# Fitting a nanobody to a DUF1573 domain-containing protein

The surface this nanobody covers on its target, a DUF1573 domain-containing protein, is mostly loops, where prolines and other nonpolar residues lie among lysines and glutamates. Every structure and outcome here is computed, with no measured affinity behind it.

Target: MKYFLAFIAVATFIGCDYADKTPPGTPLIPKEAFDSTKFTTIEWIDSTKDYGKITEGQKLDVSFRFKNTGDKPLIIRTVRPGCGCTAAEPPKEPVAPGGEGLIKASFNSQGREGHNSKDIYIEANTKGTQNHKVHFDVEVEKGK

Starting nanobody: EVQLVESGGGLVQAGGSLRLSCVASGITLSKYINAWYRQPPGNERDWVATIILDVTYYADSVKGRFTVSRDNAKNTLYLQMNSLEPEDTATYYCWDNYHEIWGQGTLVTVSS

Backbone model:
Amino acid sequence: MKYFLAFIAVATFIGCDYADKTPPGTPLIPKEAFDSTKFTTIEWIDSTKDYGKITEGQKLDVSFRFKNTGDKPLIIRTVRPGCGCTAAEPPKEPVAPGGEGLIKASFNSQGREGHNSKDIYIEANTKGTQNHKVHFDVEVEKGK
Amino acid sequence: EVQLVESGGGLVQAGGSLRLSCVASGITLSKYINAWYRQPPGNERDWVATIILDVTYYADSVKGRFTVSRDNAKNTLYLQMNSLEPEDTATYYCWDNYHEIWGQGTLVTVSS
Repeated sequence: MKYFLAFIAVATFIGCDYADKTPPGTPLIPKEAFDSTKFTTIEWIDSTKDYGKITEGQKLDVSFRFKNTGDKPLIIRTVRPGCGCTAAEPPKEPVAPGGEGLIKASFNSQGREGHNSKDIYIEANTKGTQNHKVHFDVEVEKGK
Repeated sequence: EVQLVESGGGLVQAGGSLRLSCVASGITLSKYINAWYRQPPGNERDWVATIILDVTYYADSVKGRFTVSRDNAKNTLYLQMNSLEPEDTATYYCWDNYHEIWGQGTLVTVSS
């Protein structure tokens, strides 16, 4: 009990190491969630999309729906676009059994006139394979 | 105001038990990823246990001795610690992944 106050003071006064005390993103999803006994199954509702035509300079929001068809929480570990023109982050929330989730990404069309065919790689706690790929196409046209 | 407050730490003999509590205010713990971490003296913060949608995960060093649970009606995360060892001595922190917040910590000291 009497050391509780000392800990609070230490936490507030040791500001010199505060930069390396960011929340531990990696250990928050423990490797044990990716033990096969904790795996679920996934169904991609859409895994290939054609976004038609956009004007160069626009940012295109893309999304891919999936369903957790198993009996364990579905956890997206990583979302890695195949090029730097696309930005994505894994969802923070797990998807409950029977629930749906969404992979979101943003495509930057600047400097990308013409046909663009892009992959996004997903790693998840899923039976059969942990590695998944979704795909989109978009035609980038010059502005008026 | 949003915060997590740990309690239940203290001095205990090896082989003993403690139950830590983490009460959330300003947020709801239900169905988010919640975890316990610990920081031994002079060391980095280590993962202890995680609860995800009522499925529990444990570090190998605590498996079979520690149990994480959540009481949604009380908005409280628990860590039951049994068969405590001197190596379990640390400041224990609770974590809420969605809100990205830590508690202030509670010190557990296990003597031989």

Residues are numbered sequentially along each chain, not by an antibody scheme. Each step makes one mutation in the current lead, initially the starting nanobody.

## Step 1: Y32->K

Does Y32->K leave predicted binding intact? Yes, essentially untouched. In CDR1, Y32 rests against target E93, and lysine forms a salt bridge with it instead. Either contact seems to serve, and the tyrosine stays.

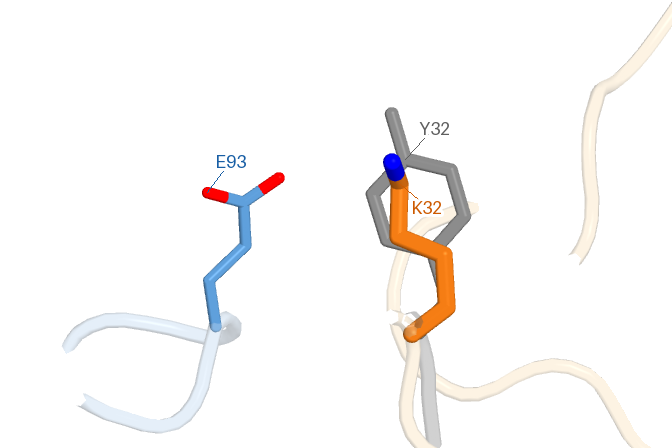
Y32->K beside target E93, with the old side chain gray, the new one orange and the target blue. The close-ups each come from a single predicted structure, whose polar contacts are dashed; only those that persist from model to model count as bonds in the text.

## Step 2: Y57->G

Up, down or flat: predicted binding after Y57->G? Down. This CDR2 tyrosine lies across target P30, E32, A33 and K38, whereas glycine only grazes P30 and E32. New contacts elsewhere apparently cannot replace the ring.

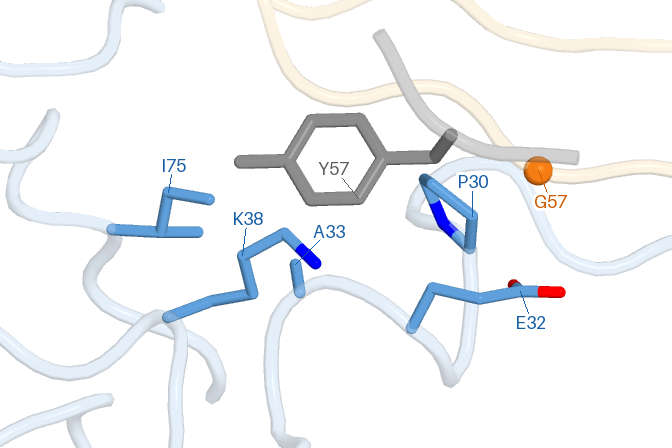
Y57->G with target P30, E32, A33 and K38.

## Step 3: W95->F

Does W95->F tend to improve or spoil modelled binding? It seems to do neither. W95, in CDR3, hardly reaches target L28. Phenylalanine settles against it as the nanobody shifts, but without net benefit, so the current lead stands.

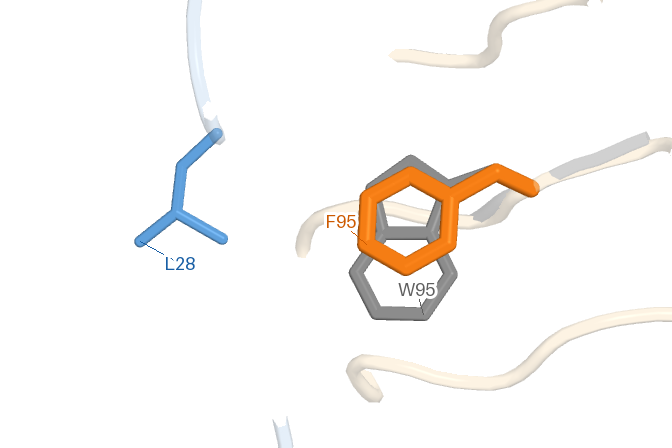
W95->F near target L28, with the old binder laid onto the new pose.

## Step 4: Y57->N

Can the Y57->N variant out-bind the current lead? No, it is predicted to fall short. Asparagine hydrogen-bonds to target K38 and the A33 backbone, but gives up P30 and E32 in a shifted pose. Together with step 2, this suggests that broad packing matters more here than added hydrogen bonds.

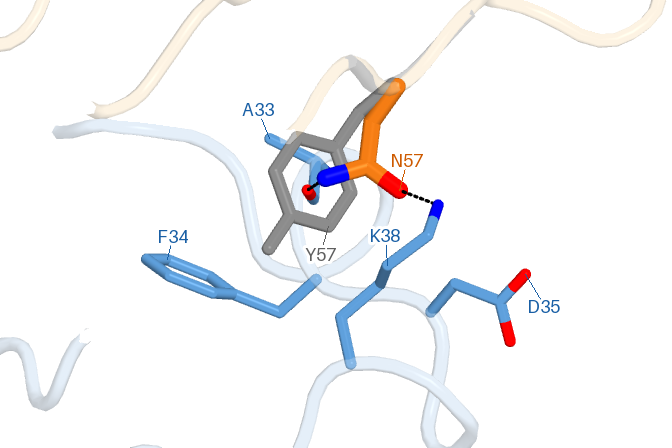
Y57->N with target A33, F34, D35 and K38, the old binder laid onto the new pose.

## Step 5: W95->I

If the current lead acquires W95->I, which way is binding expected to move? Upward, most likely. Isoleucine, like tryptophan, only brushes target L28, but the pose changes: binder K31 forms a salt bridge with target E93, and binder N97 hydrogen-bonds with target K92. Shedding the ring, which phenylalanine retained, may allow better seating. W95->I is carried forward.

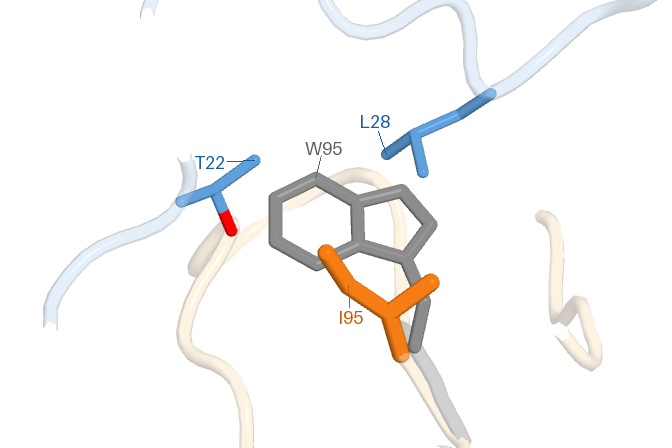
W95->I near target T22 and L28, with the old binder laid onto the new pose.

## Step 6: D54->S

Is the D54->S variant predicted to bind more tightly than the current lead? No, less tightly. D54, in CDR2, skims target P73, and serine makes no lasting contact. Binder N97 also loses its hydrogen bonds to target K92, though the contacts do not show why.

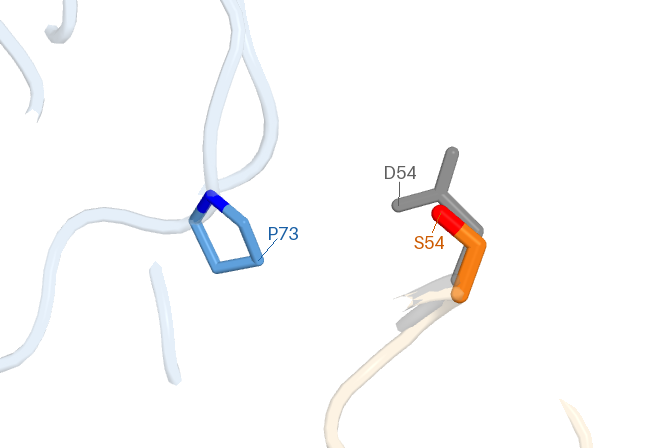
D54->S near target P73.

## Step 7: K31->E

Does K31->E leave modelled binding intact? No, it impairs it. The CDR1 lysine pairs with target E93, while glutamate finds no stable partner and may be repelled. Binder I52 and L53 also lose their packing on target I75 and P94, respectively.

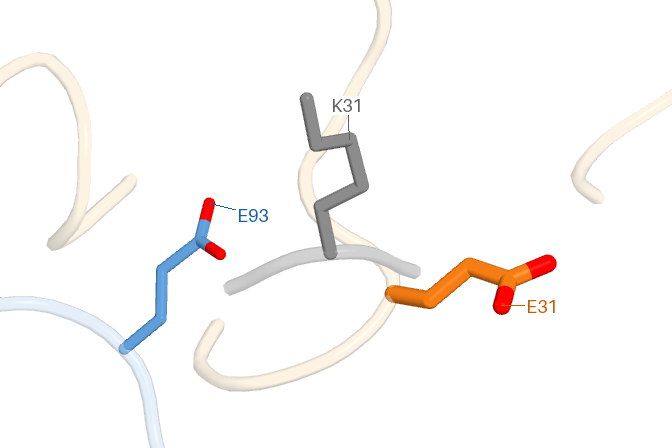
K31->E near target E93.

## Step 8: D96->R

Up, down or flat: computed binding after D96->R? Down. Neither side chain at this CDR3 position stays in touch with the target. The pose shifts, and binder W102 leaves target T22 while binder N97 loses a hydrogen bond to target K92. The charge reversal presumably acts indirectly.

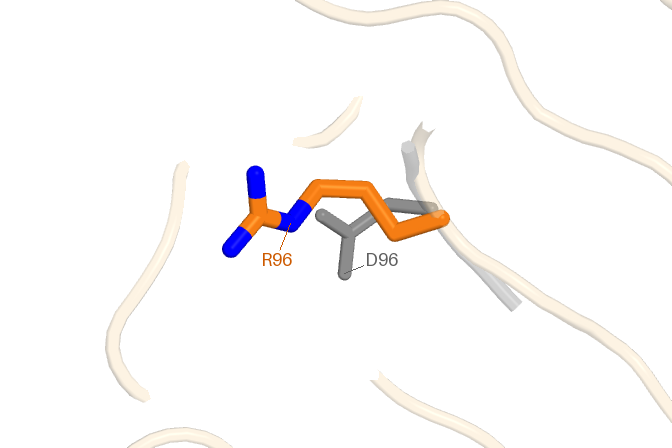
D96->R, with no target residue close enough to draw.

## Step 9: L53->D

Does L53->D tend to improve or spoil predicted binding? It spoils it badly. In CDR2, L53 nestles against target P73, P94 and A96, and with aspartate the nanobody cannot be placed reliably. Burying a charge against this nonpolar patch is probably too costly.

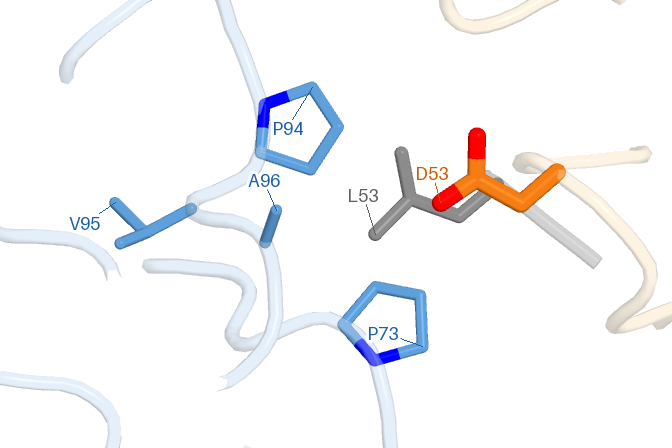
L53->D with target P73, P94, V95 and A96.

## Step 10: Y32->L

Can the Y32->L variant out-bind the current lead? No, it falls short in the prediction. Leucine loses tyrosine's contact with target E93, and as the pose moves, binder K31 loses its salt bridge and N97 its hydrogen bonds. Since lysine was tolerated in step 1, this position may need length and a polar tip.

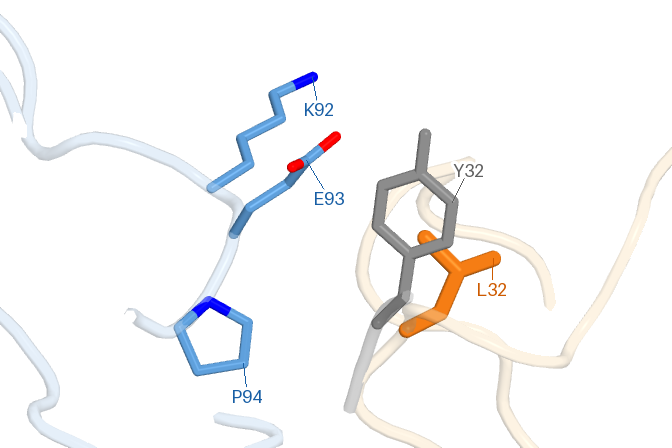
Y32->L with target K92, E93 and P94.

## Step 11: Y98->G

Suppose the current lead acquires Y98->G: where does predicted binding go? Upward, most likely. Tyrosine and glycine alike make only glancing contact with target K92, and binder N97 even loses a hydrogen bond to it. The contacts do not explain the gain, though CDR3 may benefit from flexibility. Y98->G joins W95->I in the current lead.

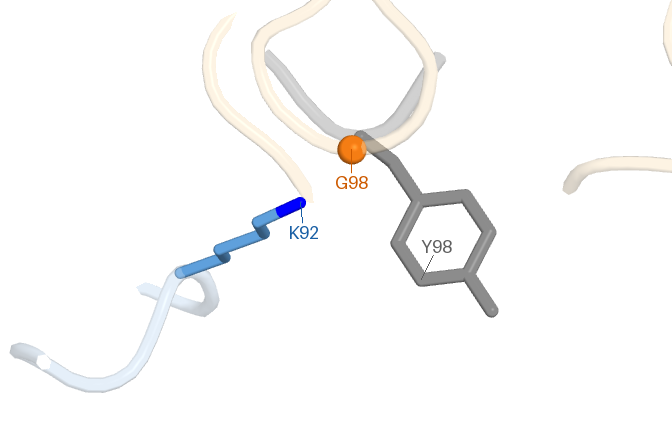
Y98->G near target K92.

## Step 12: N97->Y

Is the N97->Y variant expected to bind more tightly than the current lead? No, less tightly. In CDR3, N97 touches target L28 and K92 and hydrogen-bonds to the K92 backbone. Tyrosine keeps only the L28 contact, and the nanobody shifts. Extra bulk seems a poor exchange for that bond.

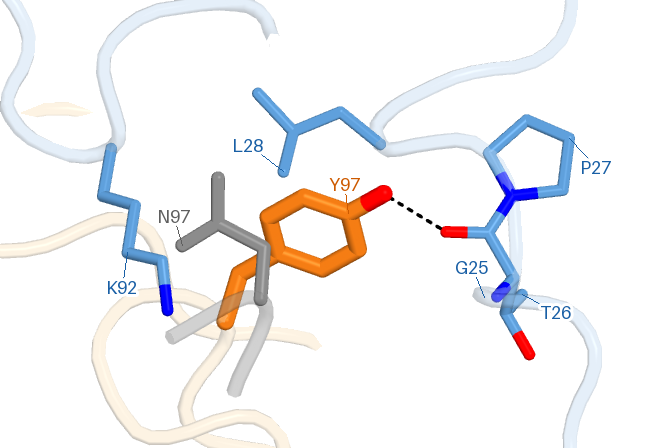
N97->Y with target P27, L28 and K92.

## Step 13: K31->Y

Does K31->Y leave computed binding intact? No, it impairs it. In the current lead K31 only brushes target E93 and P94, as does tyrosine, so the contacts give no explanation. With glutamate also faring worse, a positive charge near E93 may help even without a steady salt bridge.

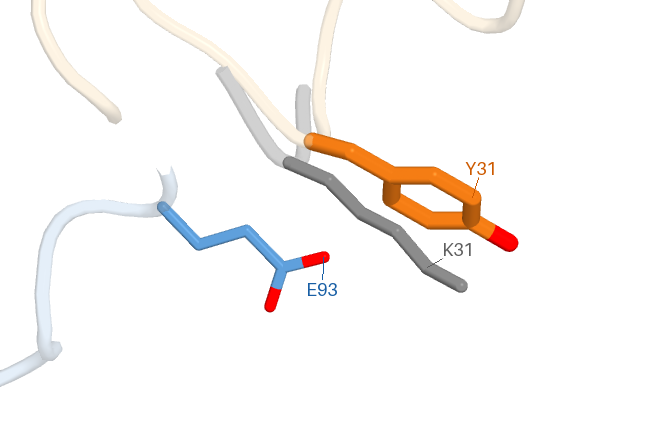
K31->Y near target E93.

## Step 14: T50->G

Up, down or flat: predicted binding after T50->G? Up, by a wide margin. T50, in CDR2, presses on target P30, while glycine scarcely touches target I29. The nanobody reseats: its I33 reaches target I75, its W47 meets target I29, and its Y37 moves a hydrogen bond from the target's P27 backbone to that of L28. Threonine may have been holding this loop away. T50->G is carried forward.

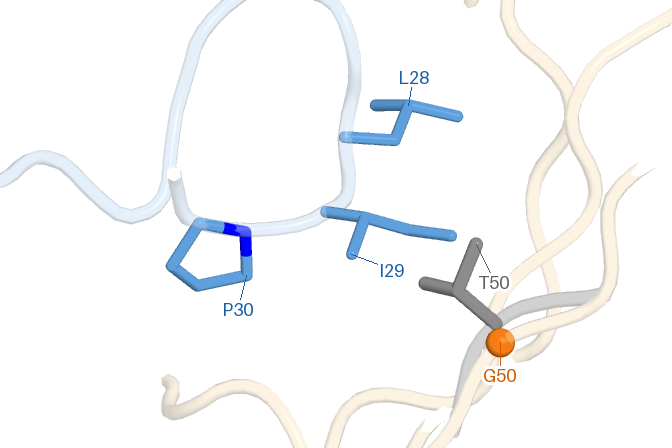
T50->G with target L28, I29 and P30.

## Step 15: I33->F

Does I33->F tend to improve or spoil modelled binding? It spoils it severely. I33, in CDR1, fits against target I29, I75 and P94, but phenylalanine keeps only I29. The pose shifts, also pulling binder I52 off target F34. The ring is probably too large for this space.

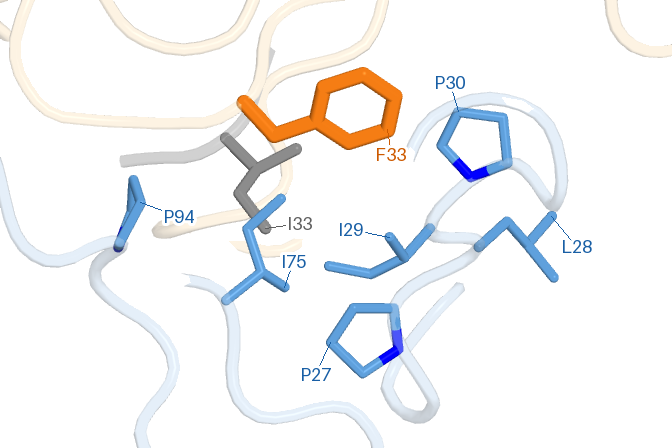
I33->F with target I29, P30, I75 and P94.

## Step 16: I52->T

Can the I52->T variant out-bind the current lead? No, the prediction has it falling short. I52, in CDR2, spans target I29, F34, P73, I75 and P94, while threonine retains just P73 and I75. Smaller and more polar, it likely underfills this hydrophobic cluster.

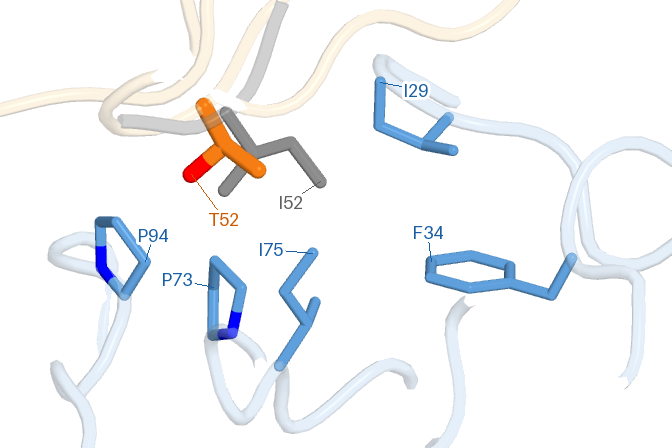
I52->T with target I29, F34, P73, I75 and P94.

## Step 17: N97->E

If the current lead acquires N97->E, which way does predicted binding move? Downward, most likely. Glutamate still lies against target L28 but loses the hydrogen bond to the target's K92 backbone. A plausible reason is that a carboxylate cannot donate to a backbone carbonyl as asparagine's amide can.

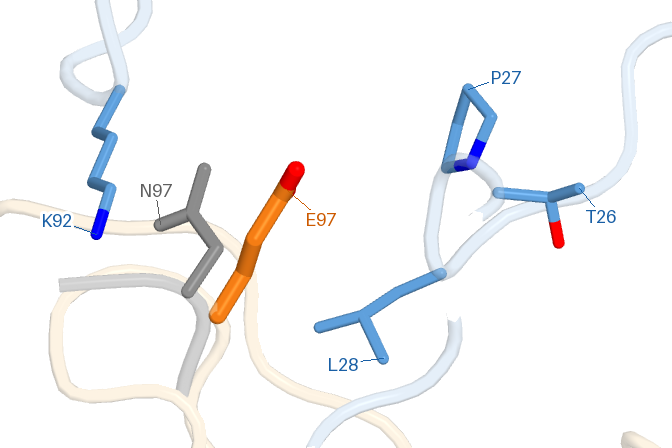
N97->E with target P27, L28 and K92.

## Step 18: N97->Q

Is the N97->Q variant predicted to bind more tightly than the current lead? No, about as tightly. Glutamine touches target L28 and K92 and hydrogen-bonds to the L28 backbone in place of K92's. Both amides secure a backbone bond, which tyrosine and glutamate did not, and that may explain the tie. N97 stays.

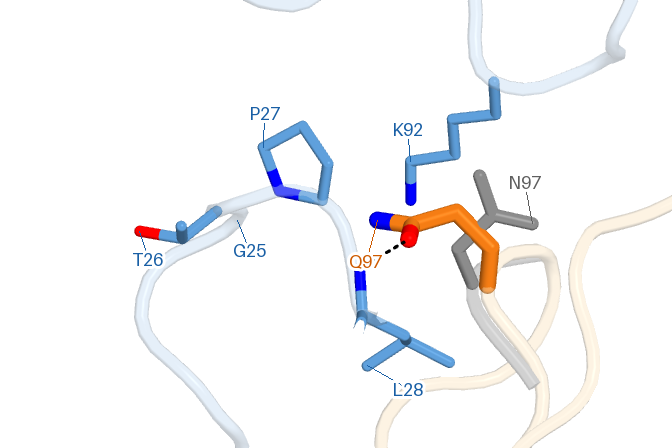
N97->Q with target P27, L28 and K92, the old binder laid onto the new pose.

## What this target wants

The best design is T50->G + W95->I + Y98->G. It is predicted to bind far better than the starting nanobody, through a confidently modelled interface.

Final nanobody: EVQLVESGGGLVQAGGSLRLSCVASGITLSKYINAWYRQPPGNERDWVAGIILDVTYYADSVKGRFTVSRDNAKNTLYLQMNSLEPEDTATYYCIDNGHEIWGQGTLVTVSS

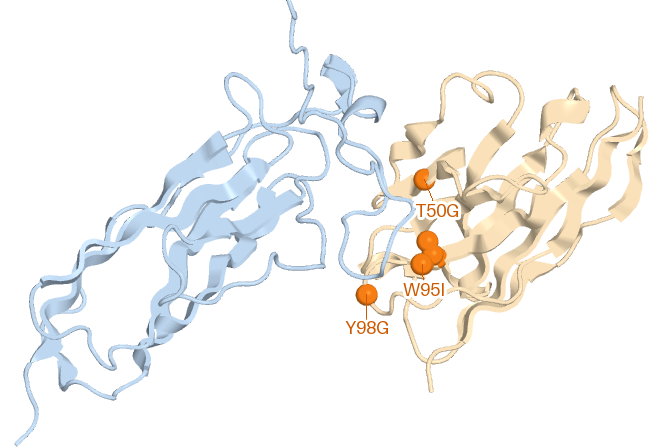
The final complex, with the target pale blue, the binder pale orange and the changed side chains as orange spheres.

The predictions favor a hydrophobic core of binder I33, I52 and L53 against target I29, F34, P73, I75, P94 and A96, with a broad side chain such as Y57 covering target A33 and K38. Framework Y37 and W47 also contact the target's L28 to P30 stretch, although neither was varied.

Around that core they favor lysine at binder position 31, tyrosine or lysine at 32 facing target E93, and an amide at 97 that can bond to the target backbone. They also prefer less bulk in places: glycine at 50 and 98, and isoleucine over an aromatic at 95.

They disfavor a negative charge at 53 and a ring at 33 most of all, followed by smaller, more polar residues at 52 and 57. Binder D54 and D96 are best kept too, since replacing them lowers predicted binding even though they make little or no contact.